The binder covered a patch on a flavin reductase like domain-containing protein from Sulfurovum, made up of a histidine-rich helix, neighboring strands and the loops around them. The binder itself was a helical miniprotein of 78 residues.

Target sequence: MPYKGVLMFNVYETPEKSGHSQPRVAALLACKGNLMAASWHMPISKSPFRYAVAVREENYTHALLHAHGSFTLNFLPYEYYETVDLMGRLHGNECDKFAASKLKSQQVDISGNHLLDASDFIYECNVCDTYTNGDHTVFIADVVRIYVNAHQSKEPLLFLGRGHYAAACKEIMVEKPQ

Starting binder sequence: SEQEEANAAFVGQFTDDELIRLLLAAADRMNADQIDPELRREMARLRRRHFRRMPSRELRRVARALAGYLREALRAMQ

Folding the sequences together gives this model.
């Protein structure tokens, strides 16, 4: 036997059928009065600070991002898991998702972007490039401002898969050796 | 749906080049309230580049999704 060991793993030859999702930070993307649940995002440059978000081509937000090009990523505490889940299930072209969310927001005078009041922190983003691969477009954005909530520090919301969420409950700091 | 069929018919009457012009006009109207004119110009430049690179299938999907904005932009141009 070439491997010489016991395989302790389930194998998915068709990875998209596994239903597996690694923990990801869940956010709400706000663009031109619409909201989208977003867990497919990552930093992609430190200097300048750039952030990428992948949006499915058939999502209404996809068209809005192409046309408007400015958005916020709003990172809400764990307690908002039901609202985030709801935003991922509704279709923005057929309902007012801001009204459905019952979330309060403020608009930035310079950009008109919405800042969700409940957020722990917010990235304000301007799209600078796009890349379509498979069934998603990656919107690459300059992060032009970061807003940090002055009044609270709460447990972040993690997406674990469709309908599954968690909080990060305990911080561990690793001390550097001398 | 009946709305989706109407939007497809509306978009179907235009060439890709005509749709790009309508999308740019609609996007400009969508962003008319921006206070920073330099940001507005930079974003318009990027939008023009991105729409021109878009395959026809993707362009028409975007246009159908924004058909209401395109109808408004078309009316404003007449």
């Amino acid at each position: 036997m070439p491997y010489k060991g016991v395989l302790m793993f389930n194998v998915y030859e068709t990875p998209e059928k596994s239903g597996h999702s690694q923990p990801r930070v869940a956010a709400l993307l706000a663009c031109k009065g619409n909201l989208m649940a977003a867990s497919w995002h990552m930093p992609i440059s430190k200097s300048p600070f750039r952030y990428a978000v992948a949006v499915r081509e058939e999502n209404y937000t996809h068209a809005l991002l192409h046309a408007h090009g400015s958005f916020t990523l709003n990172f809400l505490p764990y307690e908002y898991y039901e609202t985030v889940d709801l935003m991922g299930r509704l279709h923005g072209n057929e309902c007012d998702k801001f009204a459905a969310s019952k979330l309060k927001s403020q608009q930035v005078d310079i950009s008109g972007n919405h800042l969700l009041d409940a957020s722990d922190f917010i990235y304000e983003c301007n799209v600078c490039d796009t890349y379509t691969n498979g069934d998603h477009t990656v919107f690459i954005a300059d992060v032009v401002r970061i807003y940090v909530n002055a009044h609270q520090s709460k447990e972040p919301l993690l997406f674990l898969g469709r309908g599954h969420y968690a909080a990060a409950c305990k911080e561990i700091m690793v001390e550097k050796p001398q | 749906s009946e709305q989706e069929e109407a939007n497809a018919a509306f978009v179907g009457q235009f060439t890709d080049d005509e749709l790009i012009r309508l999308l740019l006009a609609a996007a400009d109207r969508m962003n008319a309230d921006q206070i920073d004119p330099e940001l507005r110009r930079e974003m318009a430049r990027l939008r023009r580049r991105h729409f021109r690179r878009m395959p026809s299938r993707e362009l028409r999907r975007v246009a159908r999704a924004l058909a209401g904005y395109l109808r408004e932009a078309l009316r404003a141009m007449q």

All structures here were predicted, and every statement about binding was computed from their interfaces, not measured. Each variant was compared with the parent sequence, meaning the best design up to that point.

## Position 34

Gln34Ser was predicted to impair binding. In the binder's loop between helices 2 and 3, glutamine had grazed the target's Ile110 and Ser111, whereas the shorter serine brushed only Ile110. The binder's Asn31 also lost its hydrogen bond to the backbone of target Ala67, which may have mattered more. The replacement was dropped.

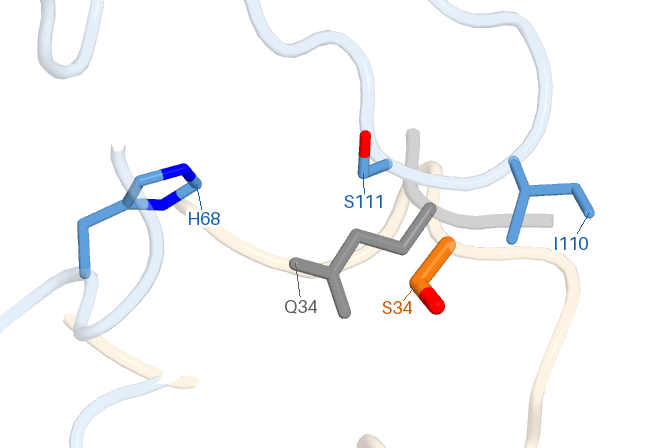
Gln34Ser near target His68, Ile110 and Ser111, with the old side chain gray, the new one orange and the target's residues blue. Here and below, any dashes link polar atoms that lie close in one sampled model; some don't hold up in repeat predictions, and the text doesn't count them.

## Position 50

With His50Pro, the binder was predicted to bind far worse. The histidine, in helix 3, had rested against the target's Asp129, and the variant could not be placed reliably. Proline lacks a backbone amide hydrogen and probably disrupted the helix. The parent sequence stood.

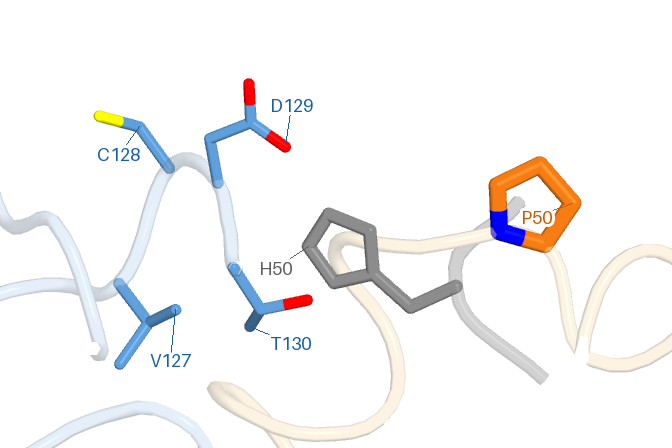
His50Pro laid onto the parent's pose, beside target Val127 to Thr130.

## Positions 65 and 66

Ala65Val and Leu66Met together were predicted to impair binding severely. In helix 4, Ala65 had skimmed the target's Tyr60 and Ala63, and Leu66 had leaned on Ala63. No dependable binding arrangement emerged. Valine may have crowded a close fit between helices, but neither replacement was tested alone, and both were discarded.

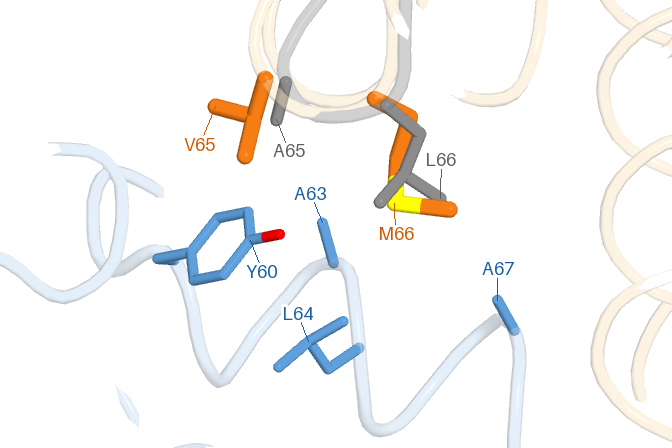
Ala65Val and Leu66Met with target Tyr60, Ala63, Leu64 and Ala67.

## Positions 30 and 53

The variant combining Met30Tyr and Arg53Asn was predicted to bind much worse. Met30, in helix 2, had lain against the target's Lys32, Ala67 and His68, while Arg53, in helix 3, had formed a salt bridge with its Asp129. The variant's placement was uncertain, leaving open whether the bulky ring or the lost charge was responsible. Neither was kept.

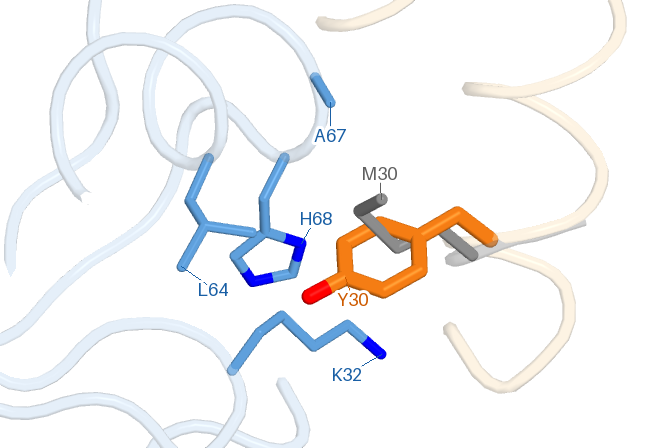
Met30Tyr among target Lys32, Leu64, Ala67 and His68.

## Position 50

His50Leu was predicted to improve binding. Histidine had pressed against the target's Asp129, yet leucine only brushed Asp129 and Thr130, so local contacts did not explain the gain. Leucine favors helices and may have helped seat the binder, whose Glu58 now touched target Thr132 more closely and hydrogen-bonded to Thr137. This variant became the parent sequence.

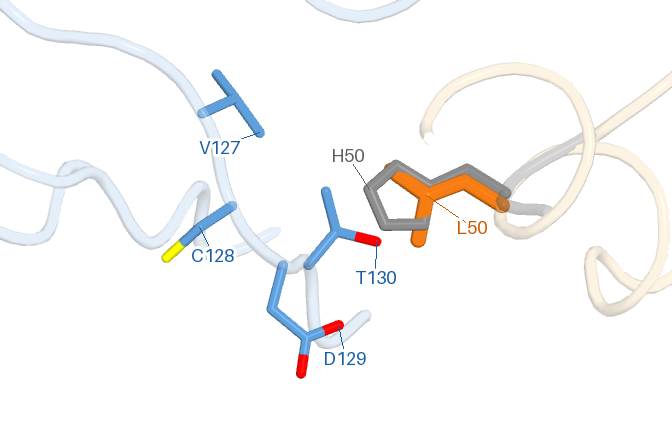
His50Leu beside target Val127, Cys128, Asp129 and Thr130.

## Positions 39 and 46

Leu39Phe with Leu46Val, both in helix 3, was predicted to bind better. Leu39 had scarcely reached the target's Asn126, whereas the broad phenylalanine ring settled against its Ile110 and Ser111. The smaller Val46 kept contact with target Cys128 but gave up Val127.

Elsewhere, the binder's Arg49 gained a hydrogen bond to the Cys128 backbone, and its Leu50 and Val62 closed onto target Asp129 and His66, respectively. The credit could not be divided, and both replacements were carried forward.

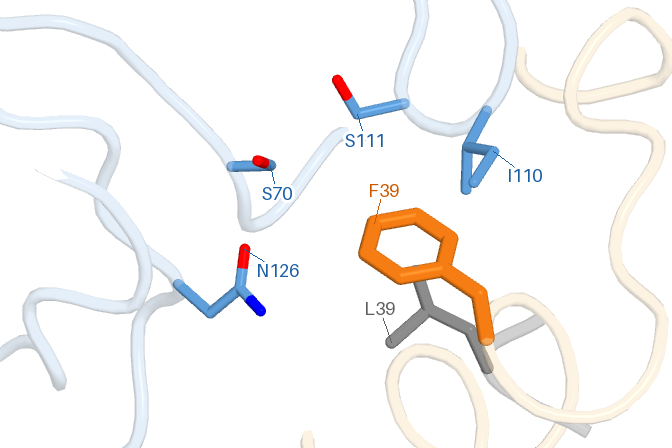
Leu39Phe with target Ser70, Ile110, Ser111 and Asn126.

## Positions 53 and 61

Arg53Ala and Arg61Val left predicted binding essentially unchanged. Ala53 gave up a salt bridge to the target's Asp129 and a hydrogen bond to its Thr130 backbone. In helix 4, Val61 lost salt bridges to target Glu57 and Glu58, while the binder's own Glu58 gained a hydrogen bond to target His62. Exposed salt bridges often contribute little because water competes for the charges, which may have applied here. The parent sequence was retained.

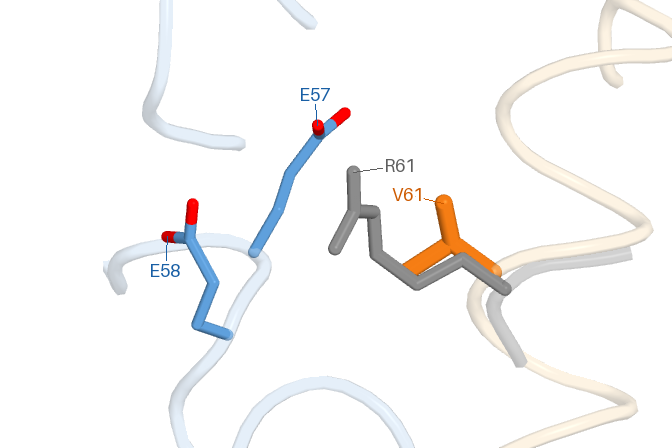
Arg61Val facing target Glu57 and Glu58.

## Positions 46 and 50

The pairing of Val46Phe and Leu50Ile was predicted to impair binding greatly. Phe46 reached the target's Val127 as well as Cys128, but Ile50 left Asp129 and only grazed His66 and Thr130. The binder's Asn31 also stopped resting on target His68. A large ring one turn from a branched side chain may have shifted helix 3. The pair was set aside.

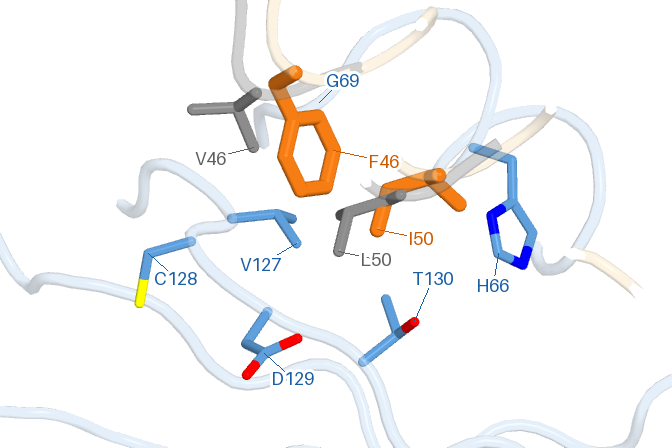
Val46Phe and Leu50Ile near target His66, Gly69 and Val127 to Thr130.

## Positions 47 and 51

Arg47Glu with Phe51Met was predicted to bind far worse. From helix 3, Arg47 had hydrogen-bonded to the backbone of the target's Ala67, and Phe51 had lain against its His66. The prediction gave no trustworthy placement. Glutamate cannot donate hydrogen bonds to the carbonyls exposed at a helix end, and methionine lacks a flat ring, so either could have contributed. Both were dropped.

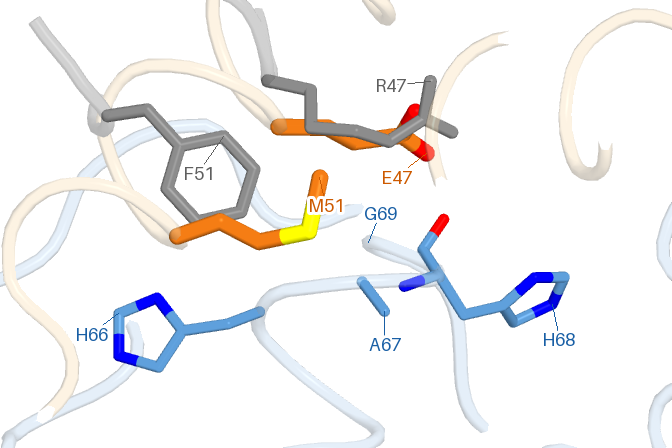
Arg47Glu and Phe51Met beside target His66 to Gly69.

## Positions 30 and 33

Met30Gln and Asp33Gly were predicted to impair binding sharply. The polar Gln30 kept a backbone hydrogen bond to the target's Lys32 but traded close contact with Lys32 and Ala67 for His68. Gly33, in the loop, lost aspartate's salt bridge to Lys32.

The binder's Asn31 switched its hydrogen bonds from target Ala67 and His68 to Lys32, and its Ala27 left Ala67. Helix 2 appeared to have slipped, and the parent sequence stayed.

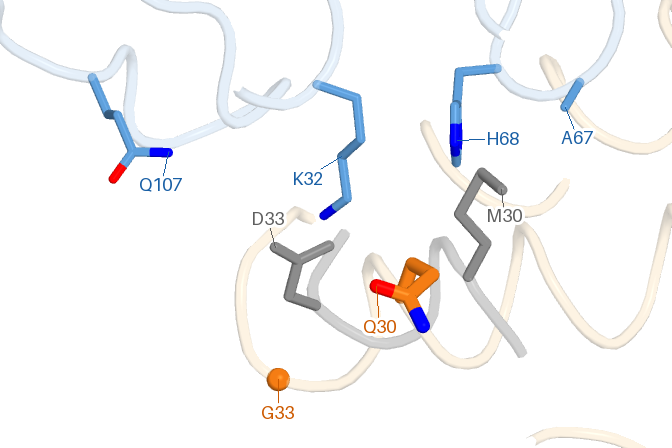
Met30Gln and Asp33Gly with target Lys32, Ala67, His68 and Gln107.

## Positions 34 and 35

Carrying Gln34Lys and Ile35Ala, the binder was predicted to bind worse. Gln34 had rested on the target's Ser111, but lysine merely skimmed the stretch from Gln107 to Gly112. Ala35, like the isoleucine, made only light contact around target Ile110.

The binder's Asp36 and Phe39 gained contacts with target Ile110 and Ser70, respectively. However, Asn31 loosened from target His68 and, as with Gln34Ser, lost its bond to Ala67, a plausible shared cause. Neither replacement was kept.

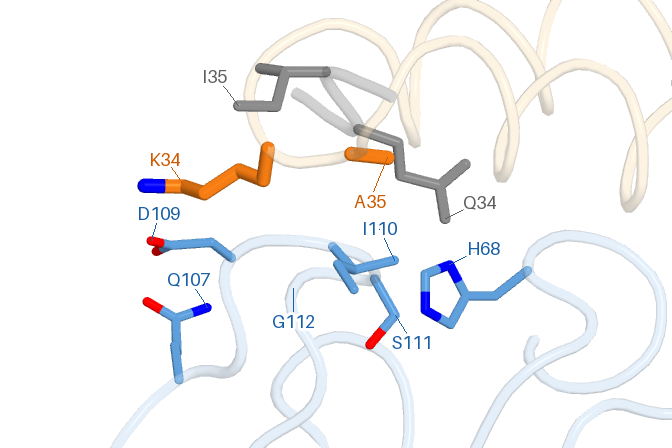
Gln34Lys and Ile35Ala near target His68, Gln107 and Asp109 to Gly112.

## Position 58

Glu58Leu was predicted to impair binding heavily. Although this helix 4 glutamate sat near the like charge of the target's Glu57, it had hydrogen-bonded to target Thr132 and Thr137. Leucine could not, and held no lasting contact. The binder's Leu50, Arg61 and Val62 lost interactions too, suggesting that glutamate had anchored this region. It remained in the parent sequence.

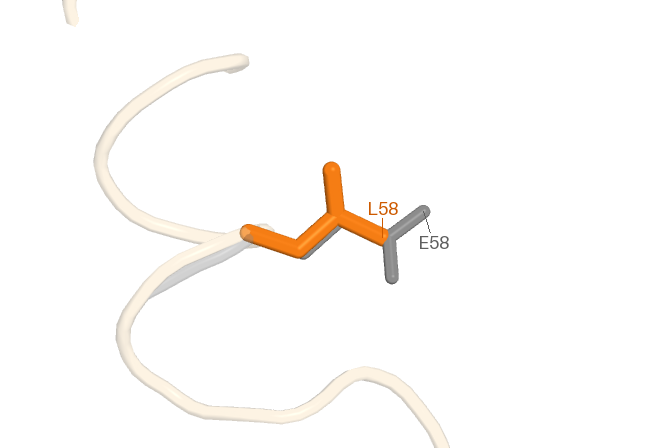
Glu58Leu with the old binder laid onto the new pose, where no target residue was close enough to draw.

## Position 50

The Leu50Asp variant was predicted to bind much worse. Leucine had lain against the target's Asp129, and with aspartate the binder found no convincing position. Repulsion between the neighboring carboxylates was a likely reason. Leucine was retained.

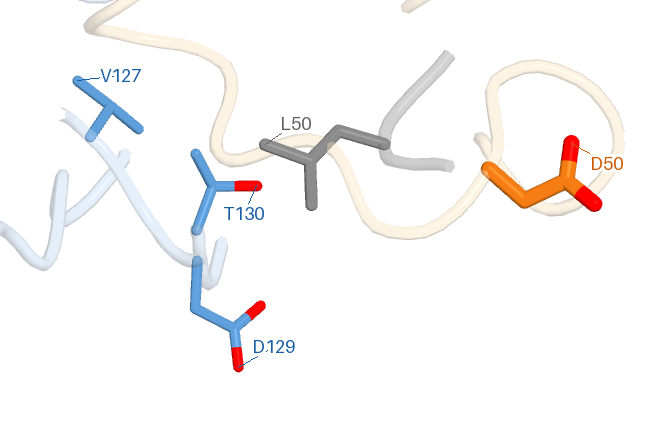
Leu50Asp laid onto the parent's pose, near target Val127, Asp129 and Thr130.

## Position 43

Met43Arg was predicted to improve binding. Methionine, in helix 3, had touched the target's Gly69 and Asn126. Arginine kept the Asn126 contact and hydrogen-bonded to the backbones of Gly69 and Val127, its branched, donor-rich tip apparently suited to bridging them.

In the binder's loop, Gln34 and Asp36 formed backbone hydrogen bonds with target Gly112 and Ile110, respectively, and Ile35 met target His68. The Asp33 salt bridge to target Lys32 and the Gln34 contact with Ser111 were lost. Arg43 joined the parent sequence.

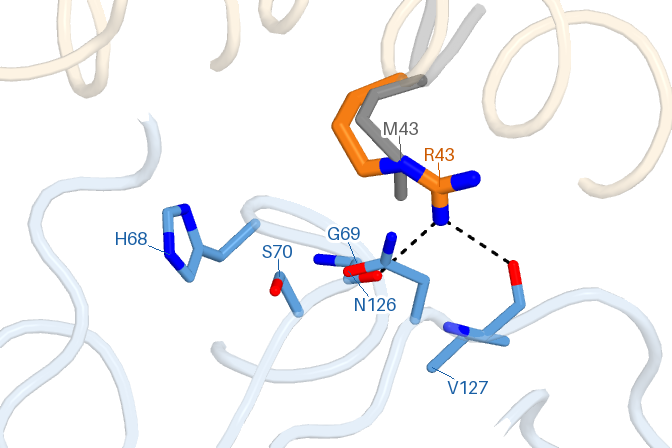
Met43Arg among target His68, Gly69, Ser70, Asn126 and Val127.

## Positions 43 and 50

Together, Arg43Lys and Leu50Met were predicted to impair binding. Lysine touched the target's Gly69 but made neither of arginine's backbone hydrogen bonds, and the loop contacts that had arrived with arginine vanished. Met50 exchanged target Asp129 for His66, Val127 and Thr130. Positive charge alone seemed insufficient at position 43, though methionine's part could not be separated. Both were discarded.

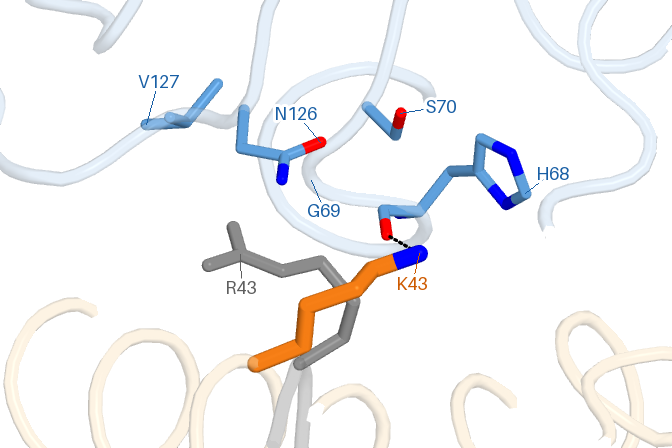
Arg43Lys among target His68, Gly69, Ser70, Asn126 and Val127.

## Positions 35 and 51

Ile35His with Phe51Gln was predicted to bind far worse. Ile35 and Phe51 had provided nonpolar surfaces for the target's His68 and His66, respectively. With both made polar, the model could not dock the binder with confidence. The parent sequence was left unchanged.

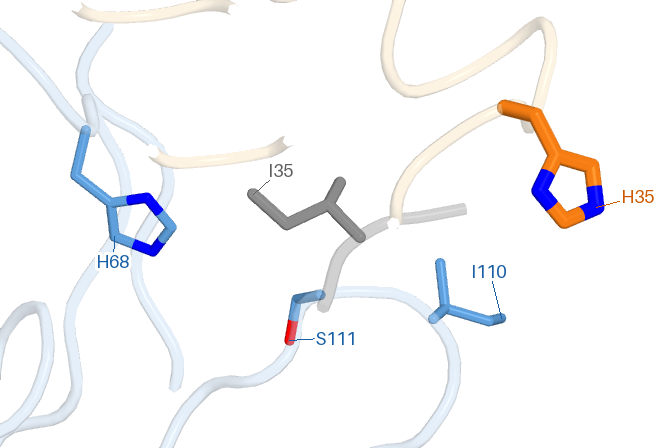
Ile35His laid onto the parent's pose, near target His68, Ile110 and Ser111.

## What the predictions favored

The best design carried Leu39Phe, Met43Arg, Leu46Val and His50Leu, all in helix 3. It was predicted to bind far better than the starting binder, with a confidently modelled interface.

Final binder sequence: SEQEEANAAFVGQFTDDELIRLLLAAADRMNADQIDPEFRRERARVRRRLFRRMPSRELRRVARALAGYLREALRAMQ

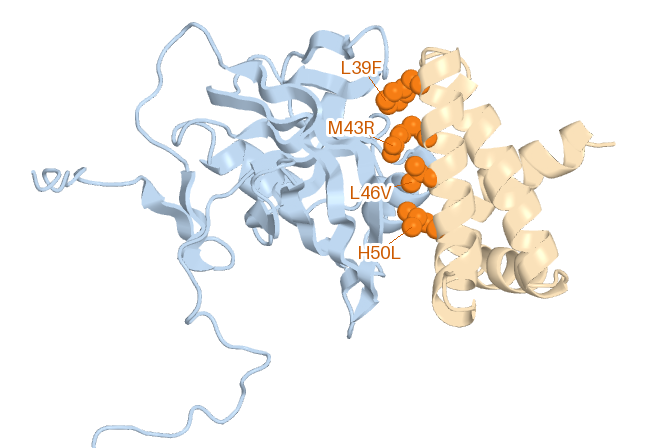
The final complex, with the target pale blue, the binder pale orange and side chains differing from the start as orange spheres.

The predictions favored hydrogen bonds to the target's exposed backbone, from binder Arg43 to Gly69 and Val127, and from Arg47 and Asn31 around Ala67 and His68. They also favored an acceptor at binder position 58, such as glutamate, for target Thr132 and Thr137. Single replacements supported Arg43 and Glu58, along with leucine at 50 and glutamine over serine at 34.

Nonpolar contacts completed the favored interface, although the evidence came from paired replacements. Binder Phe39, introduced with the small Val46, covered target Ile110 and Ser111, while Met30, Ile35, Phe51 and Leu66 lined the histidine-rich helix. The salt bridges from Arg53 and Arg61 appeared dispensable.

The predictions argued against proline or aspartate at binder position 50, leucine at 58, and changes that pulled Asn31 off the target's helix. More tentatively, they disfavored polar side chains at 30, 35 and 51, a bulky ring at 46, lysine at 43 and an acid at 47.